Antibody Fv variants against an Actinomycetes minor tail protein

Target, the minor tail protein (residues unprefixed): MPSRSGGQEWVQTGPLTFSHTLTGANNVYEKVSEVPALTIPFPGVWEISYHARTATYPTANTALWVTTALFKNGGLIPGSEALSGLLTSNVPGTQNTIGQTVTDTFAAGDAVTLHAFRIGQAGTAAVYSNSDGRTTVTAHWVSPT

Starting Fv (heavy H: and light L:, each numbered sequentially): VH: QVQLQESGPGLVKPSETLSLTCTVSGFSLARYAVHWVRQAPGKGLEWLGVINGKDNTKYNTPFTSRLTISVDTSKNQFSLKLSSVTAADTAVYYCARDNFGYFDHWGQGTLVTVSS VL: EIVLTQSPDFQSVTPKEKVTITCRASQSLDDNLHWYQQKPDQSPKLLIKHADILESGIPSRFSGSGSGTDFTLTINSLEAEDAATYYCQQLQSYPATFGQGTKLEIK

Backbone model:
């Protein structure tokens, strides 16, 4: 690996078009598999930012929530969680863009993945994106330590 | 593998109640709402109403006094009852699965004719 | 209720031509506008969801665009099997509504 000045100091998911329907149990994270893992290219302190478009369609007189988070090598990154939700009466559903920025230490080759779960089992819930990049994960290198 | 299929009598007399069943498979009735949509011969699509997995409903305004939509999860069935029918209720009736406000799977439709 | 107005009502087209159908909403939908194809004696089939997302299994000659109040369905190189009636639909709020339809016929 070249030095810090000669290596990649940021990585980002490309433009993505997908809809990932959340089918799991309440409070159980599932990977948003359509979002490729970001591989951290060299060790250090990295700032990870993401935004995710969520859809919550409980339909009628029903509540539904979606939580998103980042995982490092399959473990939740504390502070990366974001929440959206709707208790609907006369609107069948909504979309929200949510996200977080976190800073953590990483080794080269560490994988950052996007995960989500739903709360509420009635209605449809998803993380999605279209060609304008409504769901994106970005990592920026900050310092060696 | 997602399937919806409408069934019921094809002929209903004026002033009586139209009753239809939508039998579904390949998805959770607790998860997905089902809509009823109809189409009079040679005409466009008209939304009737929806029911979700919590048995909550919304009906299109002209039908609120005549329409009942229900679900029986033990039978994987949705039902539509439309009372006091007239010739204006002659149509093909569809059930369709809601996915984020769009209808990704439709039944084949069943024609109901209101005639004496 | 949200009114969807399609244009044109009818179009006679030659194979291989590009076809454009528009849908105008009486109030903003963001991207919550969906397109369906209905062939004679068949149920509607979803083509495009959320303005521009192609449904799985739909040919790439179909595309959608727009946001807010003005939406377009495009068929880039029309095929004979595309003769059908096309509907836009919204469910931003109840009631769900459809456009009046656009019938495409082959010359």
């Amino acid at each position: 690996m070249p030095s810090r000045s000669g290596g990649q100091e940021w990585v980002q998911t490309g433009p993505l078009t997908f809809s990932h329907t959340l089918t799991g149990a309440n409070n159980v994270y599932e990977k948003v598999s359509e979002v490729p893992a970001l591989t951290i290219p060299f060790p250090g302190v990295w700032e990870i930012s993401y935004h995710a478009r969520t859809a919550t369609y409980p339909t009628a007189n029903t509540a539904l929530w979606v939580t998103t988070a980042l995982f490092k090598n399959g473990g939740l990154i504390p502070g990366s969680e974001a929440l959206s939700g709707l208790l609907t009466s006369n609107v069948p559903g909504t979309q929200n863009t949510i996200g977080q920025t976190v800073t953590d230490t990483f080794a080269a080759g560490d994988a950052v993945t996007l995960h989500a779960f739903r709360i509420g089992q009635a209605g449809t819930a998803a993380v999605y994106s279209n060609s304008d990049g409504r769901t994106t994960v970005t990592a920026h290198w900050v310092s060696p330590t | 593998q997602v399937q919806l299929q409408e069934s019921g009598p094809g002929l209903v007399k004026p002033s009586e109640t139209l009753s239809l069943t939508c039998t579904v498979s390949g998805f959770s009735l607790a998860r997905y709402a089902v809509h009823w949509v109809r189409q009079a011969p040679g005409k466009g699509l008209e939304w009737l109403g929806v029911i979700n997995g919590k048995d909550n409903t919304k009906y299109n305004t002209p039908f609120t006094s005549r329409l009942t939509i229900s679900v029986d999860t033990s039978k994987n069935q949705f039902s539509l009852k439309l009372s006091s029918v007239t010739a204006a209720d002659t149509a093909v009736y569809y059930c369709a699965r809601d996915n984020f406000g769009y209808f990704d799977h439709w039944g084949q439709g069943t024609l109901v004719t209101v005639s004496s | 209720e949200i009114v969807l107005t399609q244009s044109p009502d009818f179009q006679s087209v030659t194979p291989k031509e590009k076809v454009t159908i528009t849908c105008r909403a009486s109030q903003s939908l963001d991207d919550n506008l969906h397109w369906y194809q209905q062939k004679p004696d068949q149920s509607p089939k979803l083509l495009i969801k959320h303005a521009d997302i192609l449904e799985s299994g739909i040919p790439s000659r179909f595309s959608g665009s727009g946001s807010g109040t003005d939406f377009t369905l495009t068929i880039n190189s029309l095929e004979a099997e595309d003769a059908a009636t096309y509907y836009c639909q919204q469910l931003q709020s109840y009631p769900a509504t459809f456009g009046q339809g656009t019938k495409l016929e082959i010359k």

All structures and binding effects here are inferred by computation, not observed.

Mutant 1. H:R31Q + H:F100W + H:G101F is made on the starting Fv, the first template. H:Arg31 contacts Thr23, Arg118, Gln121 and Gly123, H:Phe100 lies against Ala55, Tyr57 and Thr124 through Ala126, and H:Gly101 grazes Tyr57. Under these swaps, the predicted interface is about as strong as before, and the template stays. H:Gln31 removes a positive charge near Arg118, H:Trp100 reaches Gln95 and Tyr128, and H:Phe101 meets Pro92 and Gly93. Hydrogen bonds lost from H:Asn52 and H:Asn56 may offset these gains.

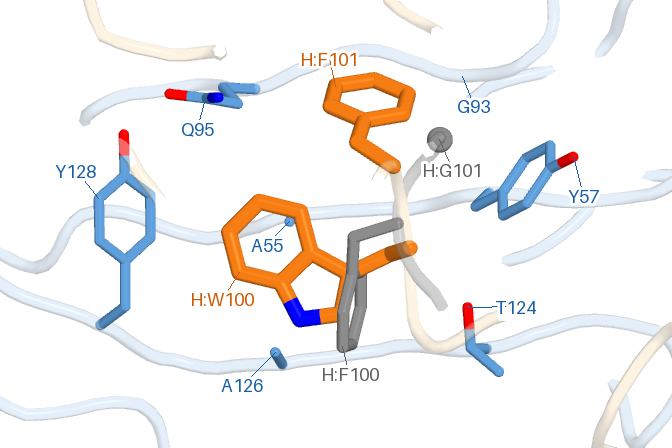
H:F100W + H:G101F near Tyr57, Gln95 and Tyr128, with old side chains gray, new ones orange and target residues blue. The close-ups each come from a single predicted structure, whose polar contacts are dashed; the text counts only contacts that most of the models share.

Mutant 2. H:G101F + L:D52L replaces the glycine beside Tyr57 and an aspartate that skims Asn130 and Ser131. Given this pair, the model expects greatly diminished binding. No reliable bound structure emerges. Since H:Phe101 is tolerated in mutant 1, suspicion falls on placing leucine beside a polar loop, although neither swap is tested alone.

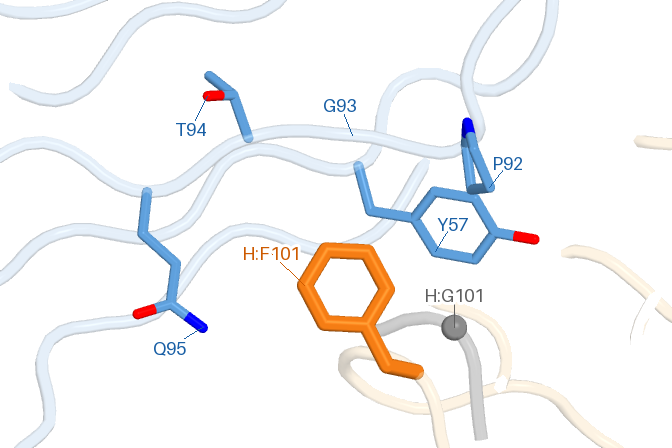
H:G101F beside Tyr57 and Pro92 through Gln95.

Mutant 3. H:Y32F removes the hydroxyl from a CDR-H1 ring resting on Thr124. This mutant is predicted to bind much like the template and is not retained. Phenylalanine keeps the same contact, suggesting that the hydroxyl is dispensable.

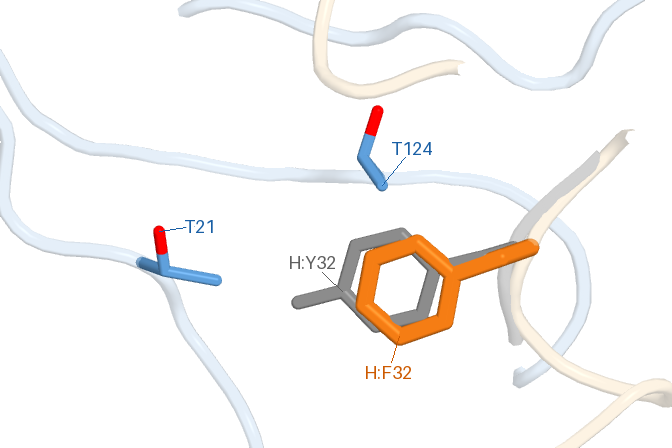
H:Y32F with Thr21 and Thr124.

Mutant 4. H:Y32L + L:Y94L replaces two tyrosines. H:Tyr32 rests on Thr124, while L:Tyr94 in CDR-L3 lies against Asn90 and Pro92 and hydrogen-bonds to the Thr59 backbone. Under these swaps, the modelled interface becomes much weaker. The Fv cannot be placed with confidence. Leucine may substitute poorly for a flat ring at either site.

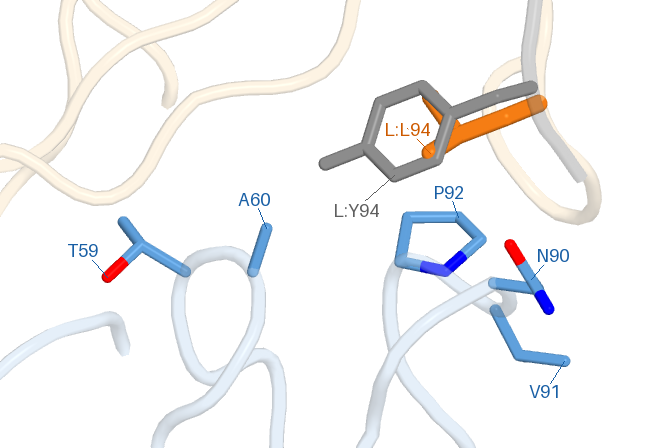
L:Y94L near Thr59, Asn90 and Pro92.

Mutant 5. L:N32L + L:Y94V changes the same CDR-L3 tyrosine and a CDR-L1 asparagine that hydrogen-bonds to Tyr57 and Gln95. Given these swaps, the model expects diminished binding. L:Leu32 only brushes those partners, and L:Val94 holds Asn90 but loses Thr59 and Pro92. The shorter reach of valine is a plausible cause, with an uncertain contribution from the lost amide.

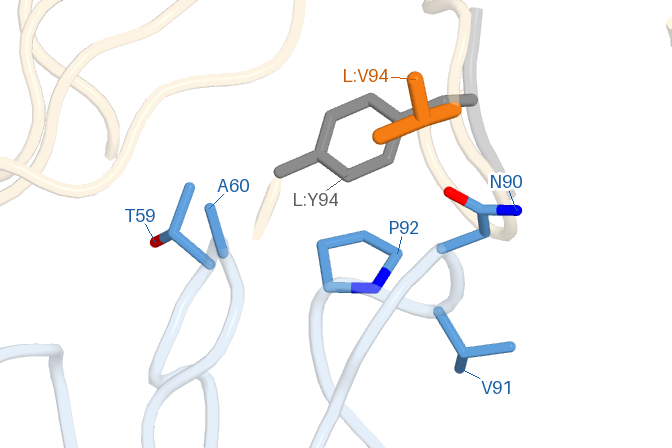
L:Y94V with Thr59, Ala60 and Asn90 through Pro92.

Mutant 6. H:G101R + L:Y94F alters the glycine next to Tyr57 and the tyrosine that links Thr59 with Asn90 and Pro92. This mutant is predicted to bind more loosely. Its contacts are too uncertain to describe. Phenylalanine cannot supply the hydroxyl for Thr59, and arginine may bring an unwelcome charge into CDR-H3.

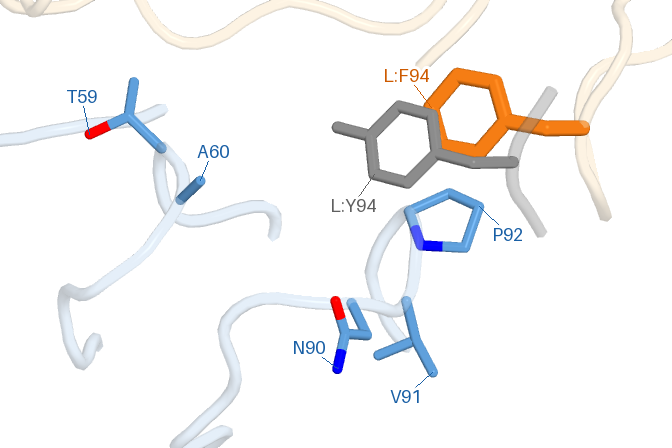
L:Y94F beside Thr59, Asn90 and Pro92.

Mutant 7. H:T57I + L:D31P + L:Y94I spans three loops. H:Thr57 grazes Ala60, L:Asp31 hydrogen-bonds to Gln95 and Tyr128 and forms a salt bridge with Arg134, and L:Tyr94 contacts Thr59, Asn90 and Pro92. Under these swaps, the computed interface becomes weaker. H:Ile57 finds no lasting partner, L:Ile94 rests only on Val91, and L:Pro31 touches Tyr128 and Arg134 without polar bonds. Nonpolar contact probably fails to repay the lost hydrogen bonds and charge pairing.

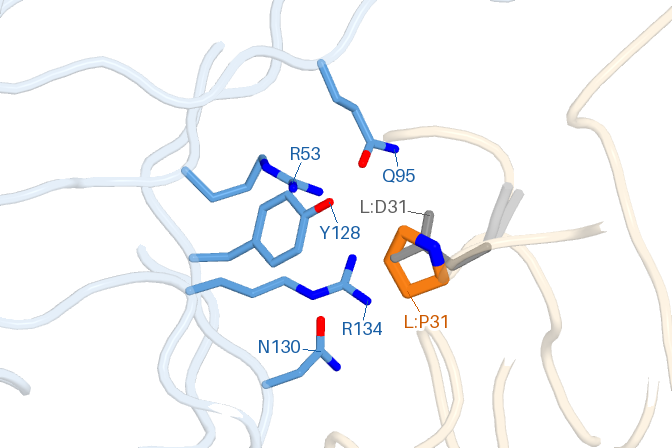
L:D31P among Arg53, Gln95, Tyr128 and Arg134.

Mutant 8. H:Y32L + H:G101E replaces the ring on Thr124 and the glycine near Tyr57. Given this pair, the model expects sharply diminished binding. It yields no dependable complex. H:Y32L is shared with mutant 4, which points toward loss of the ring, though burying a glutamate could also be costly.

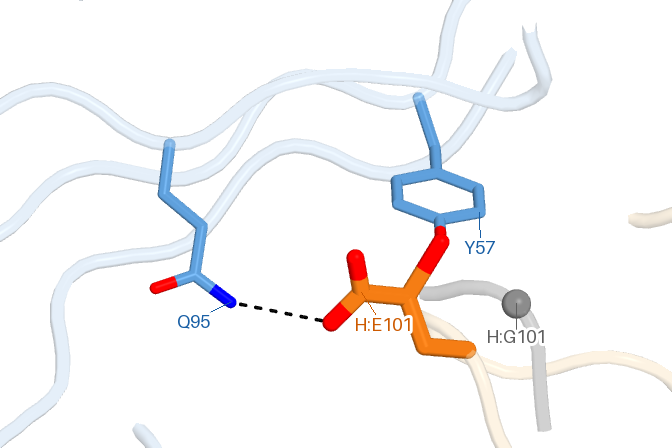
H:G101E near Tyr57 and Gln95.

Mutant 9. H:A30T + H:N99D changes two residues with marginal contacts, H:Ala30 near Gln121 through Gly123 and H:Asn99 near Thr124. Predicted binding stays close to that of the template, which is kept. Both new side chains remain just as lightly engaged, which probably explains the indifference.

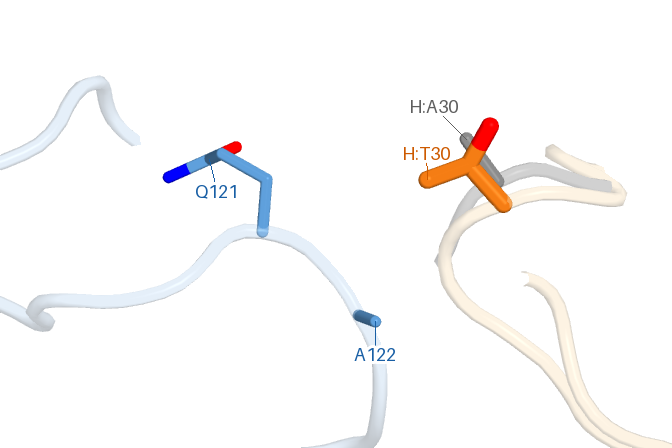
H:A30T beside Gln121 and Ala122.

Mutant 10. H:N56H + L:N32G removes two amides. H:Asn56 in CDR-H2 hydrogen-bonds to Thr62 and the backbone of Ala60 and Asn61, and L:Asn32 to Tyr57 and Gln95. Under these swaps, the predicted interface is neither clearly stronger nor weaker, and the template stands. H:His56 still lies against Ala60 and Asn61 without those bonds, and L:Gly32 disengages. A new bond from L:Gln92 to Tyr57 may compensate, and neither amide appears essential.

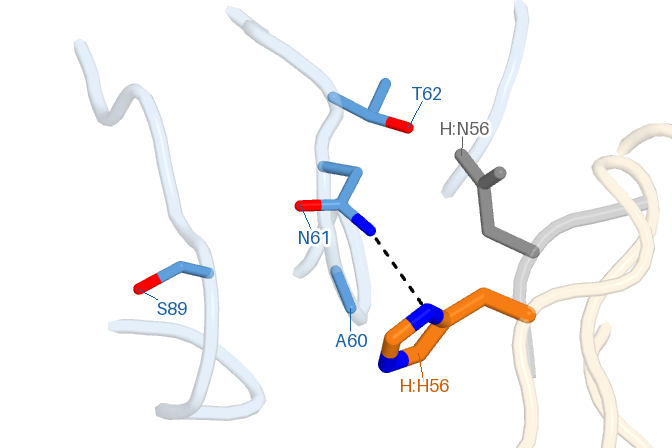
H:N56H with Ala60, Asn61, Thr62 and Ser89.

Mutant 11. L:Q92K replaces a CDR-L3 glutamine at the edge of Val91 and Pro92. Given this swap, the model expects improved binding, and the mutant becomes the template. L:Lys92 merely brushes Pro92. L:Asp52 gains a hydrogen bond to Ser131, but it also does so in the neutral mutants 1 and 3, so the contacts leave the gain unexplained.

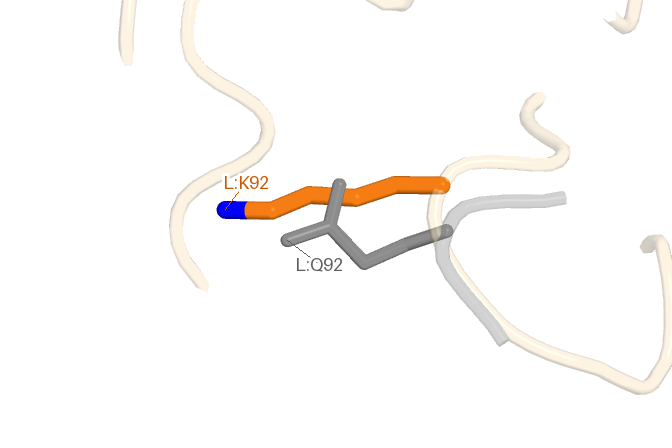
L:Q92K, with no target residue near enough to draw.

Mutant 12. H:Y32D + L:Y94G replaces the ring on Thr124 and the ring that contacts Thr59, Asn90 and Pro92. This mutant is predicted to bind far more loosely. Its placement on the target is unresolved. Neither aspartate nor glycine offers a broad nonpolar face, so both packing sites are probably compromised.

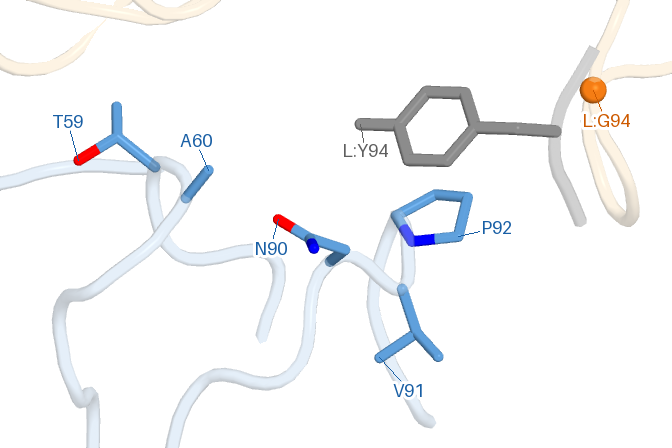
L:Y94G near Thr59, Asn90 and Pro92.

Mutant 13. H:F100L + L:D30Q alters CDR-H3 and CDR-L1. In this template, H:Phe100 covers Thr21, Ala55, Tyr57 and Thr124 through Ala126, and L:Asp30 forms salt bridges with Arg53 and Arg134. Under these swaps, the predicted interface becomes much stronger, and both enter the template. H:Leu100 keeps Tyr57, Thr124 through Ala126 and its backbone hydrogen bond to Thr124. L:Gln30 gives up the salt bridges and only grazes Gln95, while L:His50 settles against Tyr128. A smaller hydrophobic residue may seat better on these strands, but the two swaps cannot be credited separately.

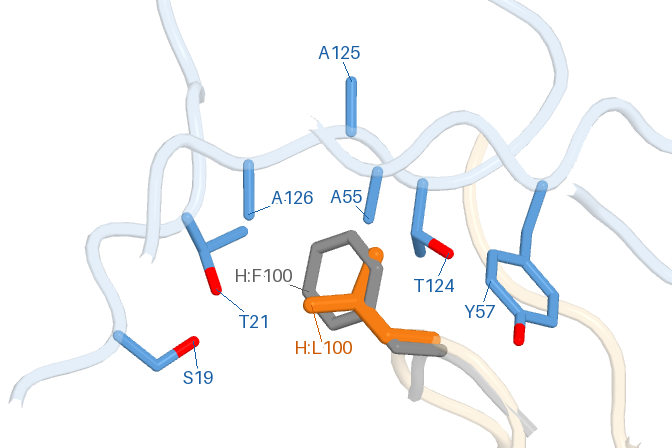
H:F100L with Thr21, Ala55, Tyr57 and Thr124 through Ala126.

Mutant 14. L:D52R + L:Y94R introduces two arginines. L:Asp52 now hydrogen-bonds to Asn130 and Ser131, and L:Tyr94 rests on Asn90 and Pro92. Given this pair, the model expects greatly diminished binding. L:Arg52 pairs with Asp132 but loses those hydrogen bonds and approaches Arg134. L:Arg94 touches Pro92 and bonds to the Asn90 backbone. Charge repulsion, lost bonds and the missing ring may together outweigh the new salt bridge.

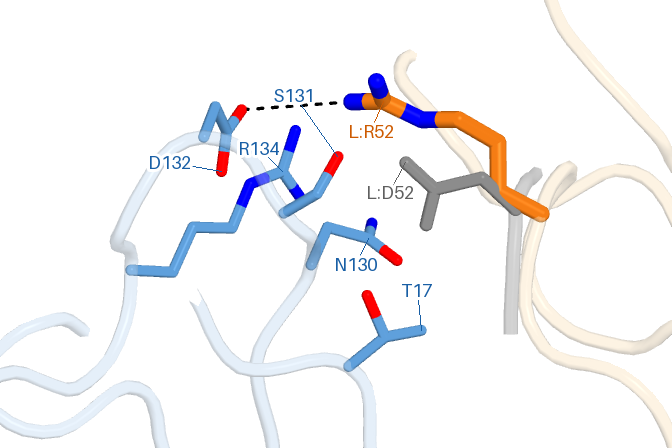
L:D52R near Asn130, Ser131, Asp132 and Arg134.

Mutant 15. H:Y32F + H:L100V + L:L29V trims three side chains. H:Tyr32 touches Thr124, H:Leu100 covers Tyr57 and Thr124 through Ala126, and L:Leu29 has no persistent target contact. This mutant is predicted to bind more tightly and becomes the template. H:Phe32 retains Thr124, H:Val100 keeps the leucine's contacts and adds Ala55, and L:Val29 remains unengaged. Because H:Y32F alone is neutral on the starting Fv, a closer fit of the compact H:Val100 is a reasonable explanation, though L:Val29 could act indirectly.

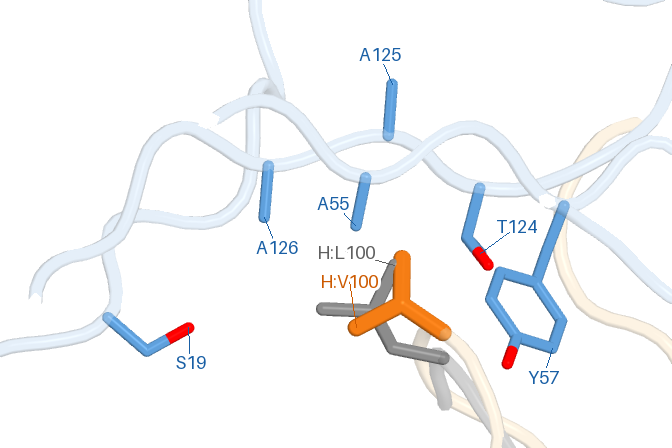
H:L100V against Ala55, Tyr57 and Thr124 through Ala126.

Mutant 16. H:Y102H changes a CDR-H3 tyrosine that skims Ser19 and Thr21. Under this swap, the computed interface strength is essentially unchanged, and the template stays. H:His102 makes no consistent target contact, while L:Lys49 comes to rest on Ser19. The position appears peripheral.

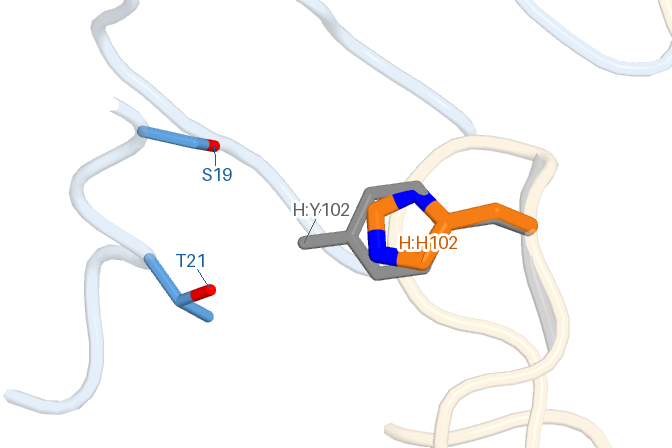
H:Y102H beside Ser19 and Thr21.

Mutant 15 ranks highest and is predicted to bind far better than the starting Fv. It carries H:Y32F + H:F100V + L:L29V + L:D30Q + L:Q92K.

Final Fv: VH: QVQLQESGPGLVKPSETLSLTCTVSGFSLARFAVHWVRQAPGKGLEWLGVINGKDNTKYNTPFTSRLTISVDTSKNQFSLKLSSVTAADTAVYYCARDNVGYFDHWGQGTLVTVSS VL: EIVLTQSPDFQSVTPKEKVTITCRASQSVQDNLHWYQQKPDQSPKLLIKHADILESGIPSRFSGSGSGTDFTLTINSLEAEDAATYYCQQLKSYPATFGQGTKLEIK

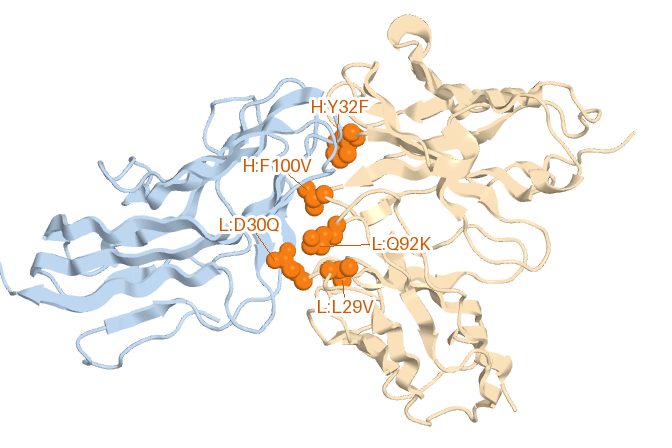
The final complex, with the target pale blue, the binder pale orange and side chains that differ from the start as orange spheres.

The predictions favor a compact hydrophobic residue such as H:Val100 against Ala55, Tyr57 and Thr124 through Ala126, with its backbone bonded to Thr124. They also favor an aromatic ring at H:32 and tyrosine at L:94, between Thr59 and the Asn90 to Pro92 loop. Every mutant lacking L:Tyr94 ranks lower, though each carries another swap. Polar contacts complete the modelled site: L:Asp31 pairs with Arg53 and Arg134, L:Asp52 bonds to Asn130 and Ser131, and H:Arg31, H:Asn52 and H:Lys58 bond to the backbone of target loops. L:Lys92 is favored for unclear reasons, and L:Gln30 and L:Val29 only in combination with other swaps. The predictions argue against leucine or aspartate at H:32, proline at L:31, and leucine or arginine at L:52, and they offer no support for a charge at H:101. Each of these cautions rests on combined swaps.